# A minibinder for the helical face of a RelE/ParE family toxin

A tyrosine sits at the border between a hydrophobic patch and a row of acidic side chains on the target, a type II toxin-antitoxin system RelE/ParE family toxin from Hyphomicrobiales. The binder facing it is a helical protein of 75 residues.

Target sequence, possibly one domain of the protein: MATEVVWSRLARTDLIDIYVNVGSHNPGAAERLYDRLEERAAQLALQPRMGPRRPDIRPSTRVLVEAPFLILYETIPDSDEEPVDEVEIIRVLDGRRDLTAFLDAVENPADG

Starting binder: MSNLSPKERERQKRFMALQRLLGRAVRRVRKSGGDPEDNPEVQDIAEKQFELSPEFKKAYKKDPQAVFKEALKVQ

Co-folded model of the target and the binder:
Amino acid sequence: MATEVVWSRLARTDLIDIYVNVGSHNPGAAERLYDRLEERAAQLALQPRMGPRRPDIRPSTRVLVEAPFLILYETIPDSDEEPVDEVEIIRVLDGRRDLTAFLDAVENPADG
Amino acid sequence: MSNLSPKERERQKRFMALQRLLGRAVRRVRKSGGDPEDNPEVQDIAEKQFELSPEFKKAYKKDPQAVFKEALKVQ
């Protein structure tokens, strides 16, 4: 049973930005972090529902934690029981920095 | 001239970080038998790097495929 993990363009951009922010000052740490996040996301191929649902973000969104980062993703199909064909990585956020700003944007979508 | 402003030094550090990531991605794709020109991760990294350089940014808007292919040749 092969579940495919696919990175959205926004999620790949998030990961690249994380790498650049760290790698401008500490290349070795950036290398390890990039690998760590990719490997964490790759686990979803084996356990696509391991991240709990976060309906406060969106009904379809699940979150997988790799502290301090959050991997936001969706399963396809979006169900609790059917075999999952694909996991799409939607965003990668810094939970200490980006979570407050992200939740503010979700709660106040009319402003943005 | 090697006297960069702090802002230009930071941009250069970010550019060099992207250069490292691009090379890494290209090597991984080639090692697995893939073609870096067709790889979405390689494309996204290269695009971020082009956005940091005014000269690459202008050339990229004019002919994206040519600039992308040139970036891969140095890897």

That tyrosine is the target's Tyr34, with Ile16, Tyr19 and Val20 forming the patch and Glu31, Asp35 and Glu38 the acidic row. The binder covers this surface with its first two helices. Each design is made from the current lead and compared with it, beginning with the starting binder. All structures and outcomes are computed, with none confirmed by experiment.

## The periphery and the early turns of helix 1

The first design, S5T, leaves predicted binding essentially unchanged. This binder position lies in a loop where neither serine nor threonine keeps contact with the target, and the edit is not retained.

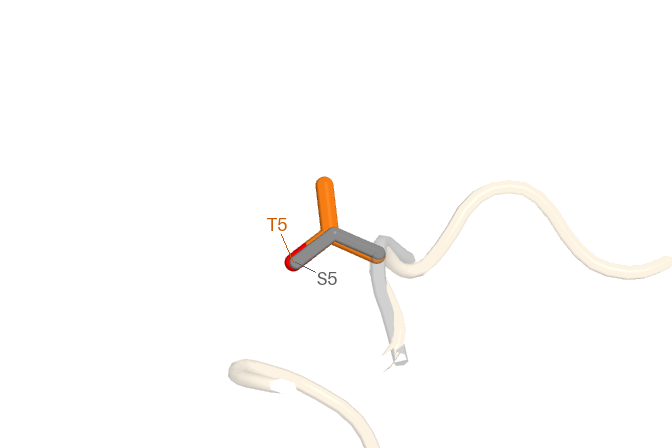
S5T, with no target residue near enough to draw; close-ups show the old side chain in gray, the new one in orange and target residues in blue. In every panel, a dashed line is a polar contact in that particular model; the text follows the consensus of the predictions, so the two can differ.

E70K, in helix 4, performs about as well as the current lead in silico. The charge reverses, but neither side chain engages the target, and Glu70 stays.

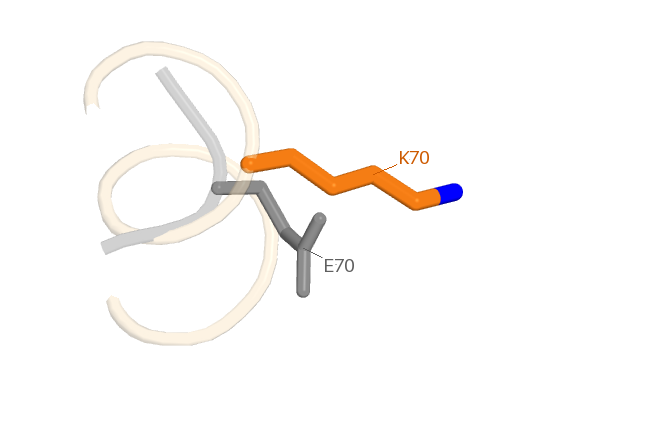
E70K, with no target residue close enough to show.

Together, E10R and A17G in helix 1 are predicted to impair binding severely. The binder's Glu10 grazes the target's Ser24 and His25, whereas arginine finds no lasting partner. Ala17 rests against the target's Gly23, but glycine only brushes Tyr19, and neighbouring binder residues lose contacts with Asn21, Gly23 and Ser24. Glycine may loosen both the packing and the helix, although the two edits cannot be separated here.

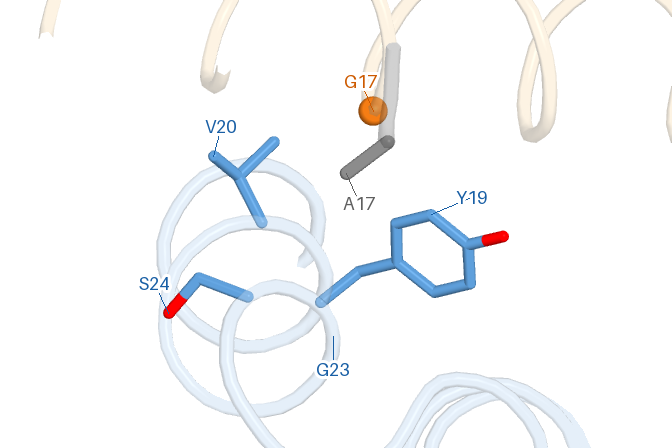
A17G beside the target's Tyr19, Val20, Gly23 and Ser24.

K69E, in helix 4, is predicted to improve binding, and this design becomes the current lead. Neither lysine nor glutamate holds a contact with the target, so the contacts do not explain the gain.

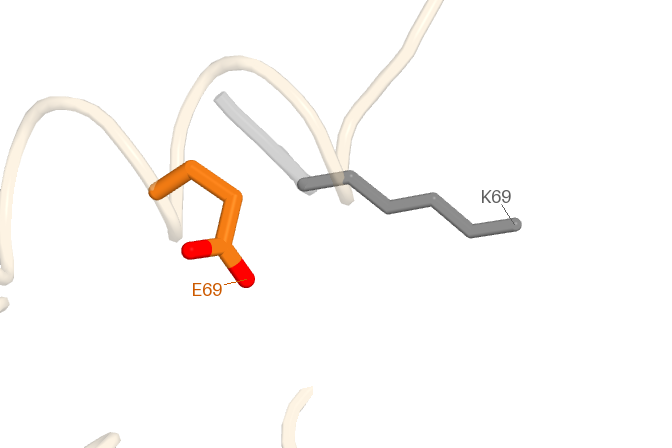
K69E, with the old binder laid onto the new pose and no target residue in drawing range.

## Across the two contact helices

Combining R20I in helix 1 with D44E in helix 2 gives a much poorer predicted binder. The binder's Arg20 hydrogen-bonds to the backbone of the target's Gly23 and lies against Pro27; the isoleucine side chain cannot donate that bond and only skims Tyr19 and Glu31. At position 44, glutamate keeps aspartate's salt bridge to the target's Arg9 but trades the one to Arg12 for a hydrogen bond to Thr13. The binder's Arg24 also lets go of Glu31 and Tyr34, so the cost may be spread over several positions.

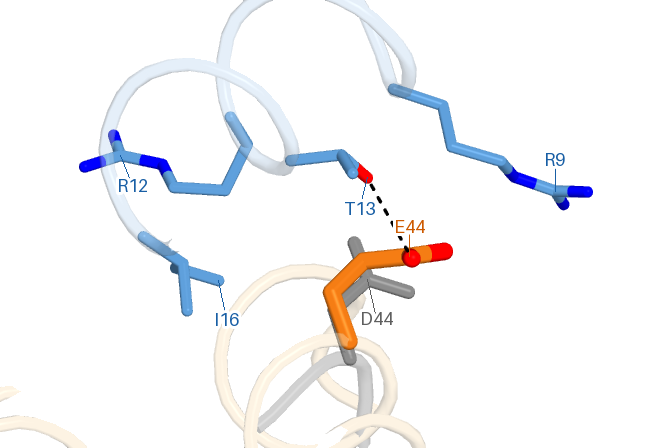
D44E with the target's Arg9, Arg12, Thr13 and Ile16.

The design carrying R14K and L18E in helix 1 underperforms by a wide margin in silico. In the current lead both positions cover the target's Val20, and Arg14 hydrogen-bonds to the target's Asn21. The variant cannot be placed reliably, so its contacts are unknown. Pressing a carboxylate against valine is a plausible cost, though the lysine may contribute.

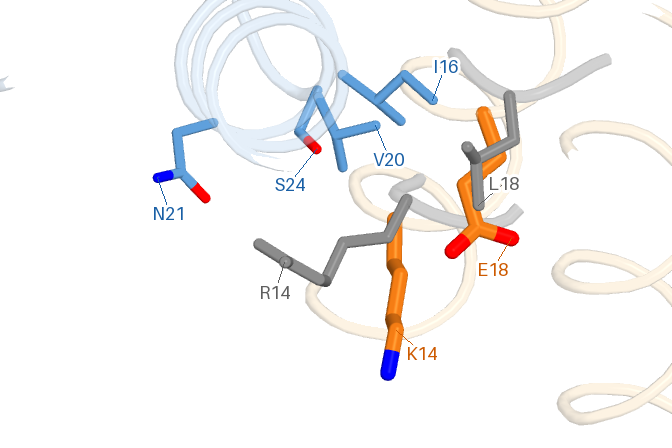
R14K and L18E laid onto the earlier design's pose, near the target's Ile16, Val20, Asn21 and Ser24.

R28K in helix 1 and K48M in helix 2 are jointly predicted to destabilize the complex greatly. The binder loses the salt bridges from Arg28 to the target's Glu38 and from Lys48 to its Asp17. Lys28 has no stable partner, while Met48 settles against the target's Arg12, Thr13 and Ile16. Helix 1 contacts shift too, with Leu18 moving from the target's Val20 to Ile16 and Arg14 picking up Asp17. These new contacts apparently fail to make up for the old.

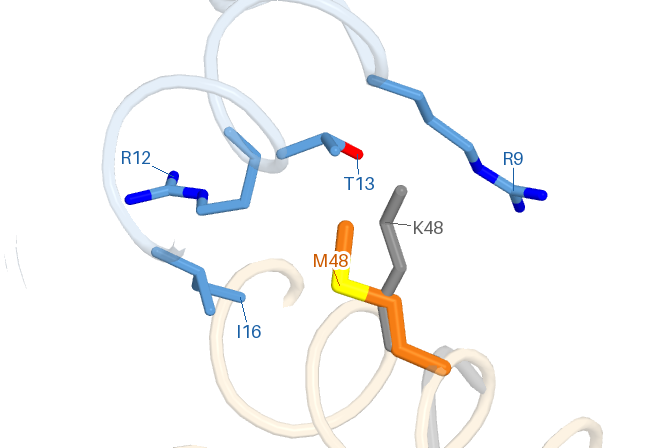
K48M with the target's Arg9, Arg12, Thr13 and Ile16, the old binder laid onto the new pose.

With L21E in helix 1 and K48P in helix 2, the design is a far poorer predicted binder. The binder's Leu21 normally nestles among the target's Ile16, Tyr19 and Tyr34, while Lys48 pairs with Asp17. No trustworthy arrangement emerges for the variant. Burying a charge and putting proline in a helix are both usually costly, and either could be responsible.

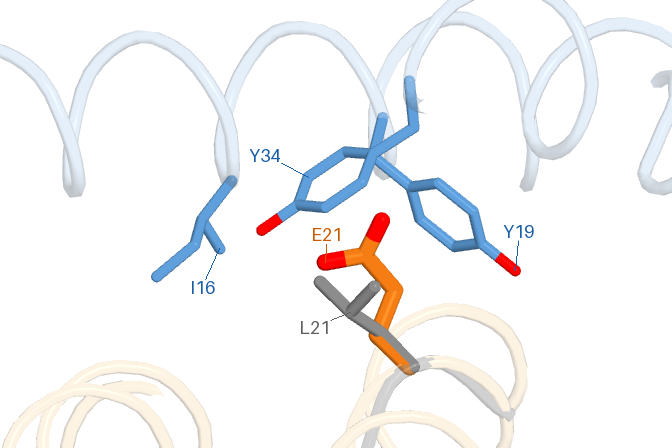
L21E laid onto the earlier design's pose, among the target's Ile16, Tyr19 and Tyr34.

A17N, in helix 1, underperforms the current lead in silico. Where alanine meets the target's Gly23, asparagine leans on Val20 and hydrogen-bonds to its backbone and to Ser24. Those bonds may not repay the cost of stripping water from an amide in so close a space.

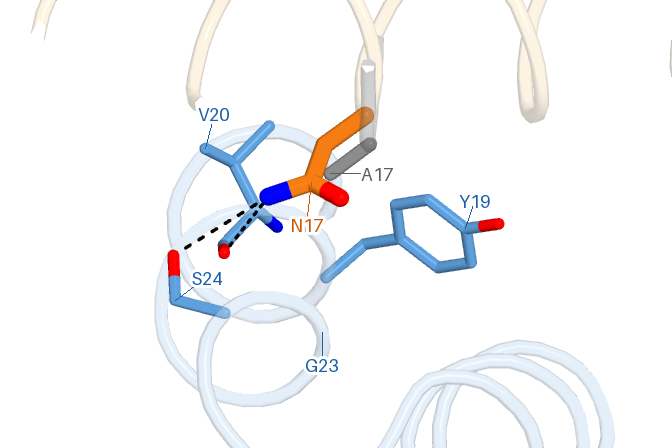
A17N with the target's Tyr19, Val20, Gly23 and Ser24.

Q49M in helix 2, paired with E69A in helix 4, makes no appreciable difference to predicted binding. Neither position engages the target before or after, and the current lead keeps Glu69. Since alanine appears tolerated, the earlier gain may owe more to removing lysine than to adding glutamate.

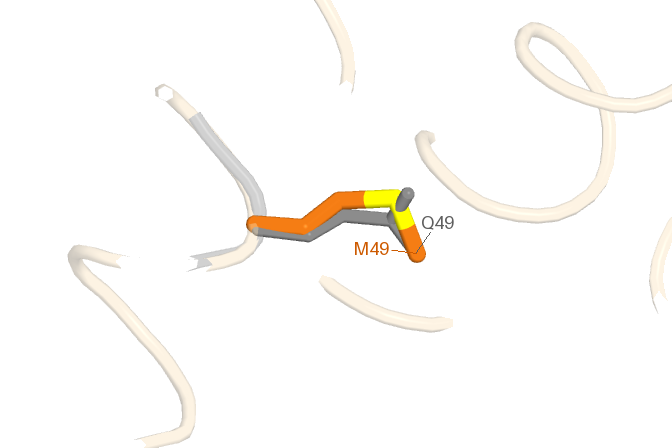
Q49M, with no target residue near enough to draw.

## Helix 1, from the target's Gly23 to the acidic row

A17V is level with the current lead in silico. Valine extends the packing from the target's Gly23 to Tyr19 and Val20, but the binder's Arg20 leaves Pro27 and its Arg24 leaves Glu31 and Tyr34. Gains and losses may cancel, and Ala17 stays.

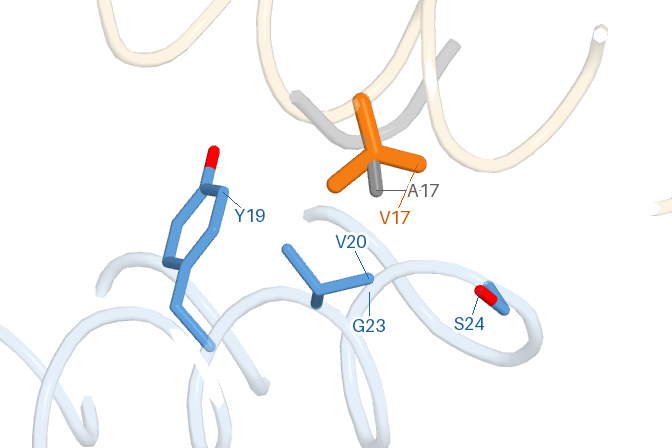
A17V against the target's Tyr19, Val20, Gly23 and Ser24.

R24E is predicted to impair binding sharply. In the current lead, the binder's Arg24 lies against Tyr34 and forms salt bridges with Glu31, Asp35 and Glu38. Glutamate keeps none of these, and the binder's Arg28 also loses Glu38. Repulsion from the acidic row probably compounds the lost attraction.

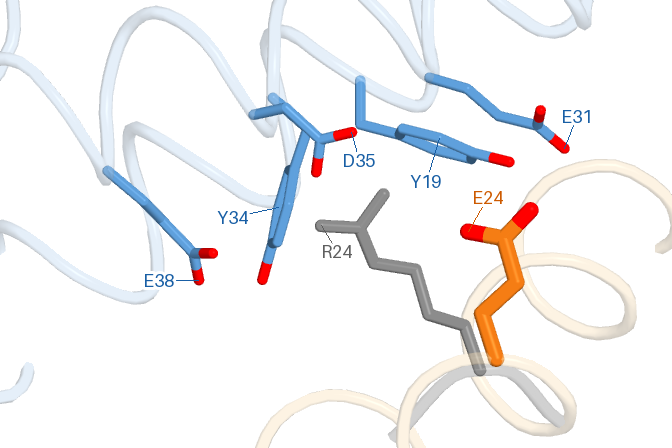
R24E facing the target's Tyr19, Glu31, Tyr34, Asp35 and Glu38.

A17F yields a poorer predicted binder. Phenylalanine reaches beyond the target's Gly23 to Tyr19, Ser24 and Pro27, with a backbone hydrogen bond to Tyr19. Meanwhile the binder's Arg20 switches from Pro27 to Glu31, and its Arg24 loses Tyr34 and Glu38. Taken together, the variants suggest that position 17 suits a small nonpolar side chain.

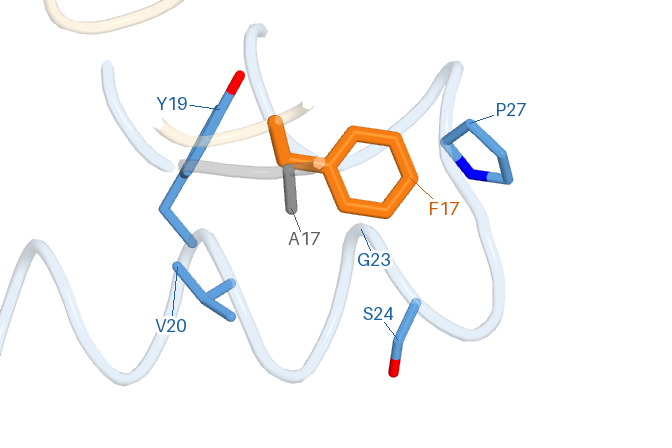
A17F with the target's Tyr19, Val20, Gly23, Ser24 and Pro27.

## Around the start of helix 2

P40Y, in helix 2, underperforms heavily in silico. Proline makes only glancing contact with the target's Arg12, and tyrosine makes none that persists, so the contacts explain little. Proline often suits the first turn of a helix and may help set the binder's shape here.

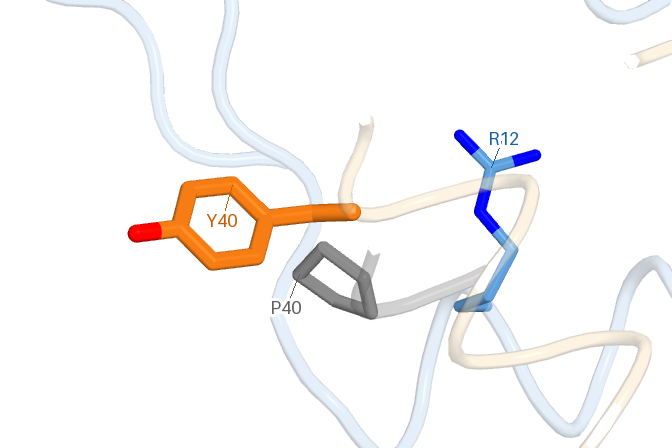
P40Y near the target's Arg12.

Predicted binding holds steady with S32A, at the end of helix 1. Neither side chain stays in touch with the target, and the edit is not carried forward.

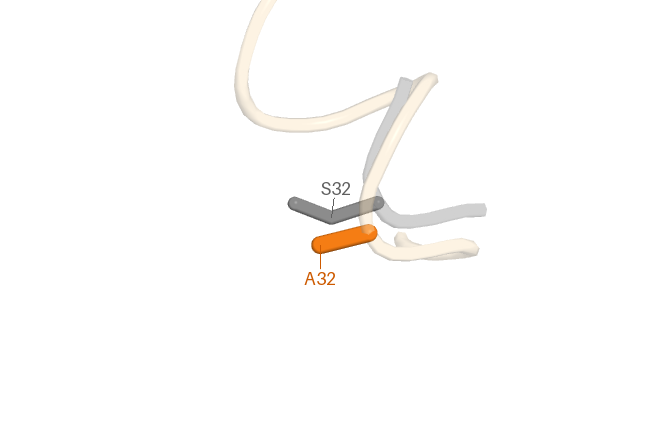
S32A, with no target residue in drawing range.

N39D in the loop and E41F in helix 2 are together predicted to stabilize the complex, and both join the current lead. Position 39 has no regular contact in either form. The binder's Glu41 touches the target's Arg12 and hydrogen-bonds to Tyr34, but sits near the like charge of Glu38. Phenylalanine fits against Arg12, Leu15, Ile16 and Tyr34, and the binder's Ala17 gains contact with Val20. Exchanging repulsion for hydrophobic packing is a likely explanation, though neither edit is tested alone.

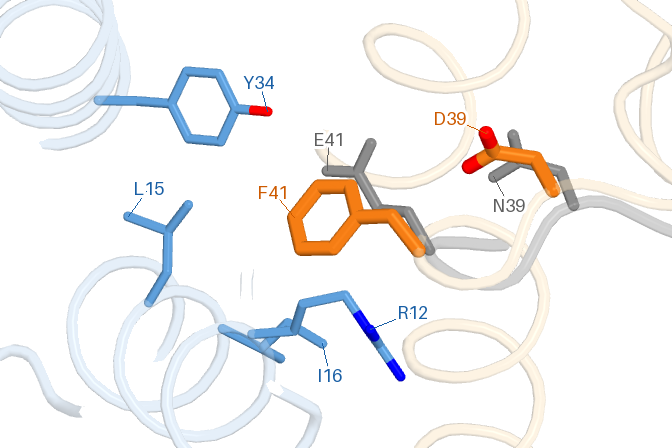
E41F and N39D with the target's Arg12, Leu15, Ile16 and Tyr34.

F41M roughly matches the current lead in silico. Methionine keeps the target's Arg12 and Ile16 but gives up Leu15 and Tyr34, while the binder's Pro40 closes onto Arg12. An aromatic ring therefore seems optional, although Phe41 is retained.

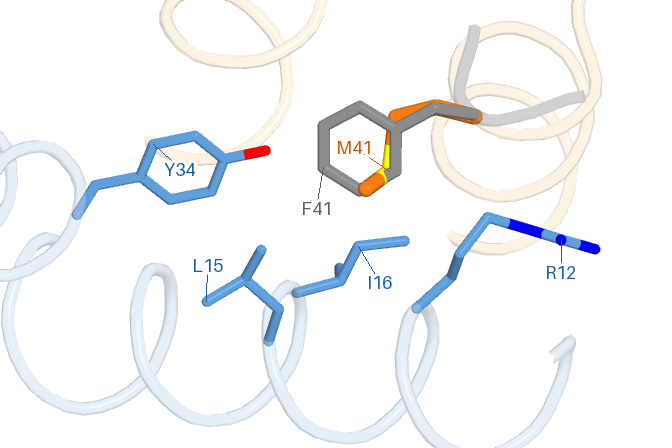
F41M beside the target's Arg12, Leu15, Ile16 and Tyr34.

## The middle and edge of helix 1

The pair L21F and R24M is predicted to impair binding. Phenylalanine meets the same target residues as leucine: Ile16, Tyr19 and Tyr34. Methionine preserves arginine's contact with Tyr34 but cannot form its salt bridges to Glu31 and Asp35, although the binder's Arg28 now reaches Tyr34 and Asp35. The missing charge may be the cause, but the added bulk at position 21 cannot be excluded.

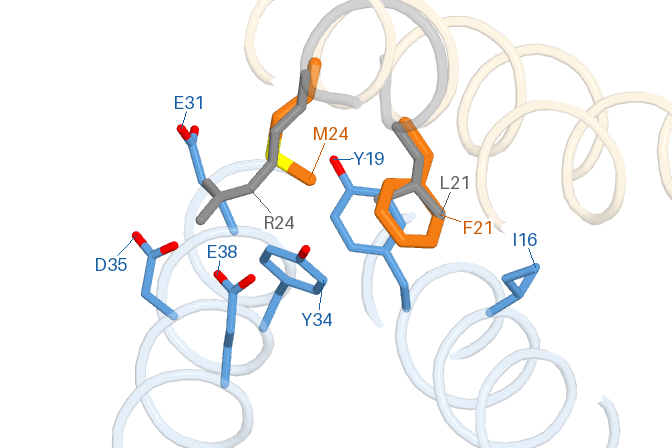
L21F and R24M with the target's Ile16, Tyr19, Glu31, Tyr34, Asp35 and Glu38.

E10Q has no clear effect on predicted binding and is not kept. Glutamine, like glutamate, only grazes the target's Ser24 and His25, so a negative charge seems unnecessary at this edge.

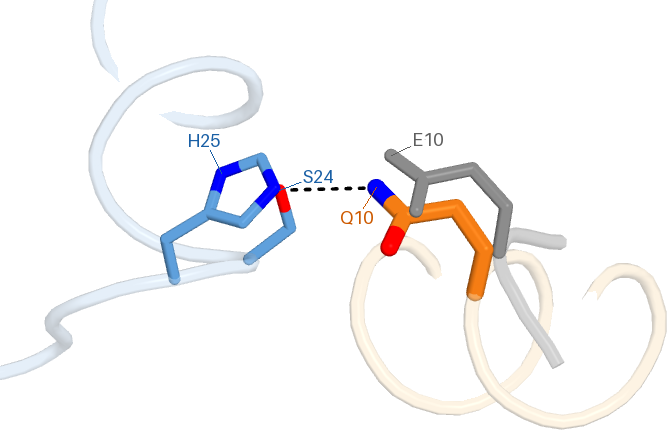
E10Q near the target's Ser24 and His25.

## The whole interface

The best design overall carries N39D, E41F and K69E. It outperforms the starting binder in silico, and its interface is predicted with confidence.

Final binder: MSNLSPKERERQKRFMALQRLLGRAVRRVRKSGGDPEDDPFVQDIAEKQFELSPEFKKAYKKDPQAVFEEALKVQ

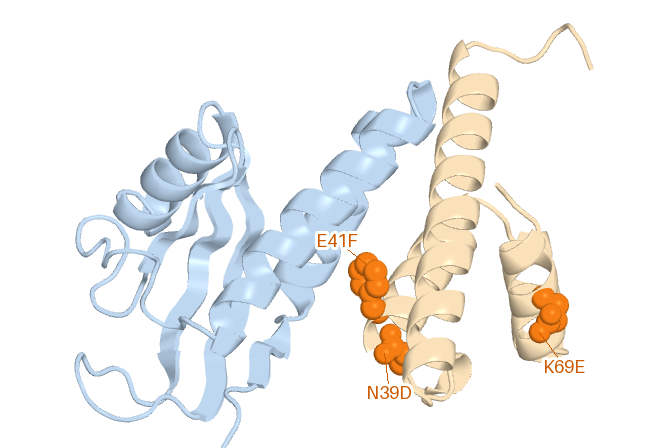
The final complex, with the target in pale blue, the binder in pale orange and side chains that differ from the start as orange spheres.

The predictions favor a hydrophobic centre on the binder: Leu18 over the target's Val20, Leu21 among Ile16, Tyr19 and Tyr34, and Ile45 on Ile16. Binder position 41 suits phenylalanine or methionine, while position 17, opposite Gly23, suits alanine or valine.

Around that centre they favor complementary polar groups. The binder's Arg24 and Arg28 face the acidic row, Asp44 pairs with the target's Arg12, and Lys48 with its Asp17. Along helix 1, Arg20 bonds to the target's Gly23 backbone, while Lys13 and Arg14 cover its Ser24 and Val20.

Single edits argue against an acid at binder position 24, asparagine or phenylalanine at 17, tyrosine in place of Pro40, and lysine at 69. Paired edits warn, less specifically, against acids at 18 or 21, glycine or proline within the contact helices, and removing the polar contacts at 20, 28 and 48. Added packing fares best in these predictions when the surrounding salt bridges stay intact.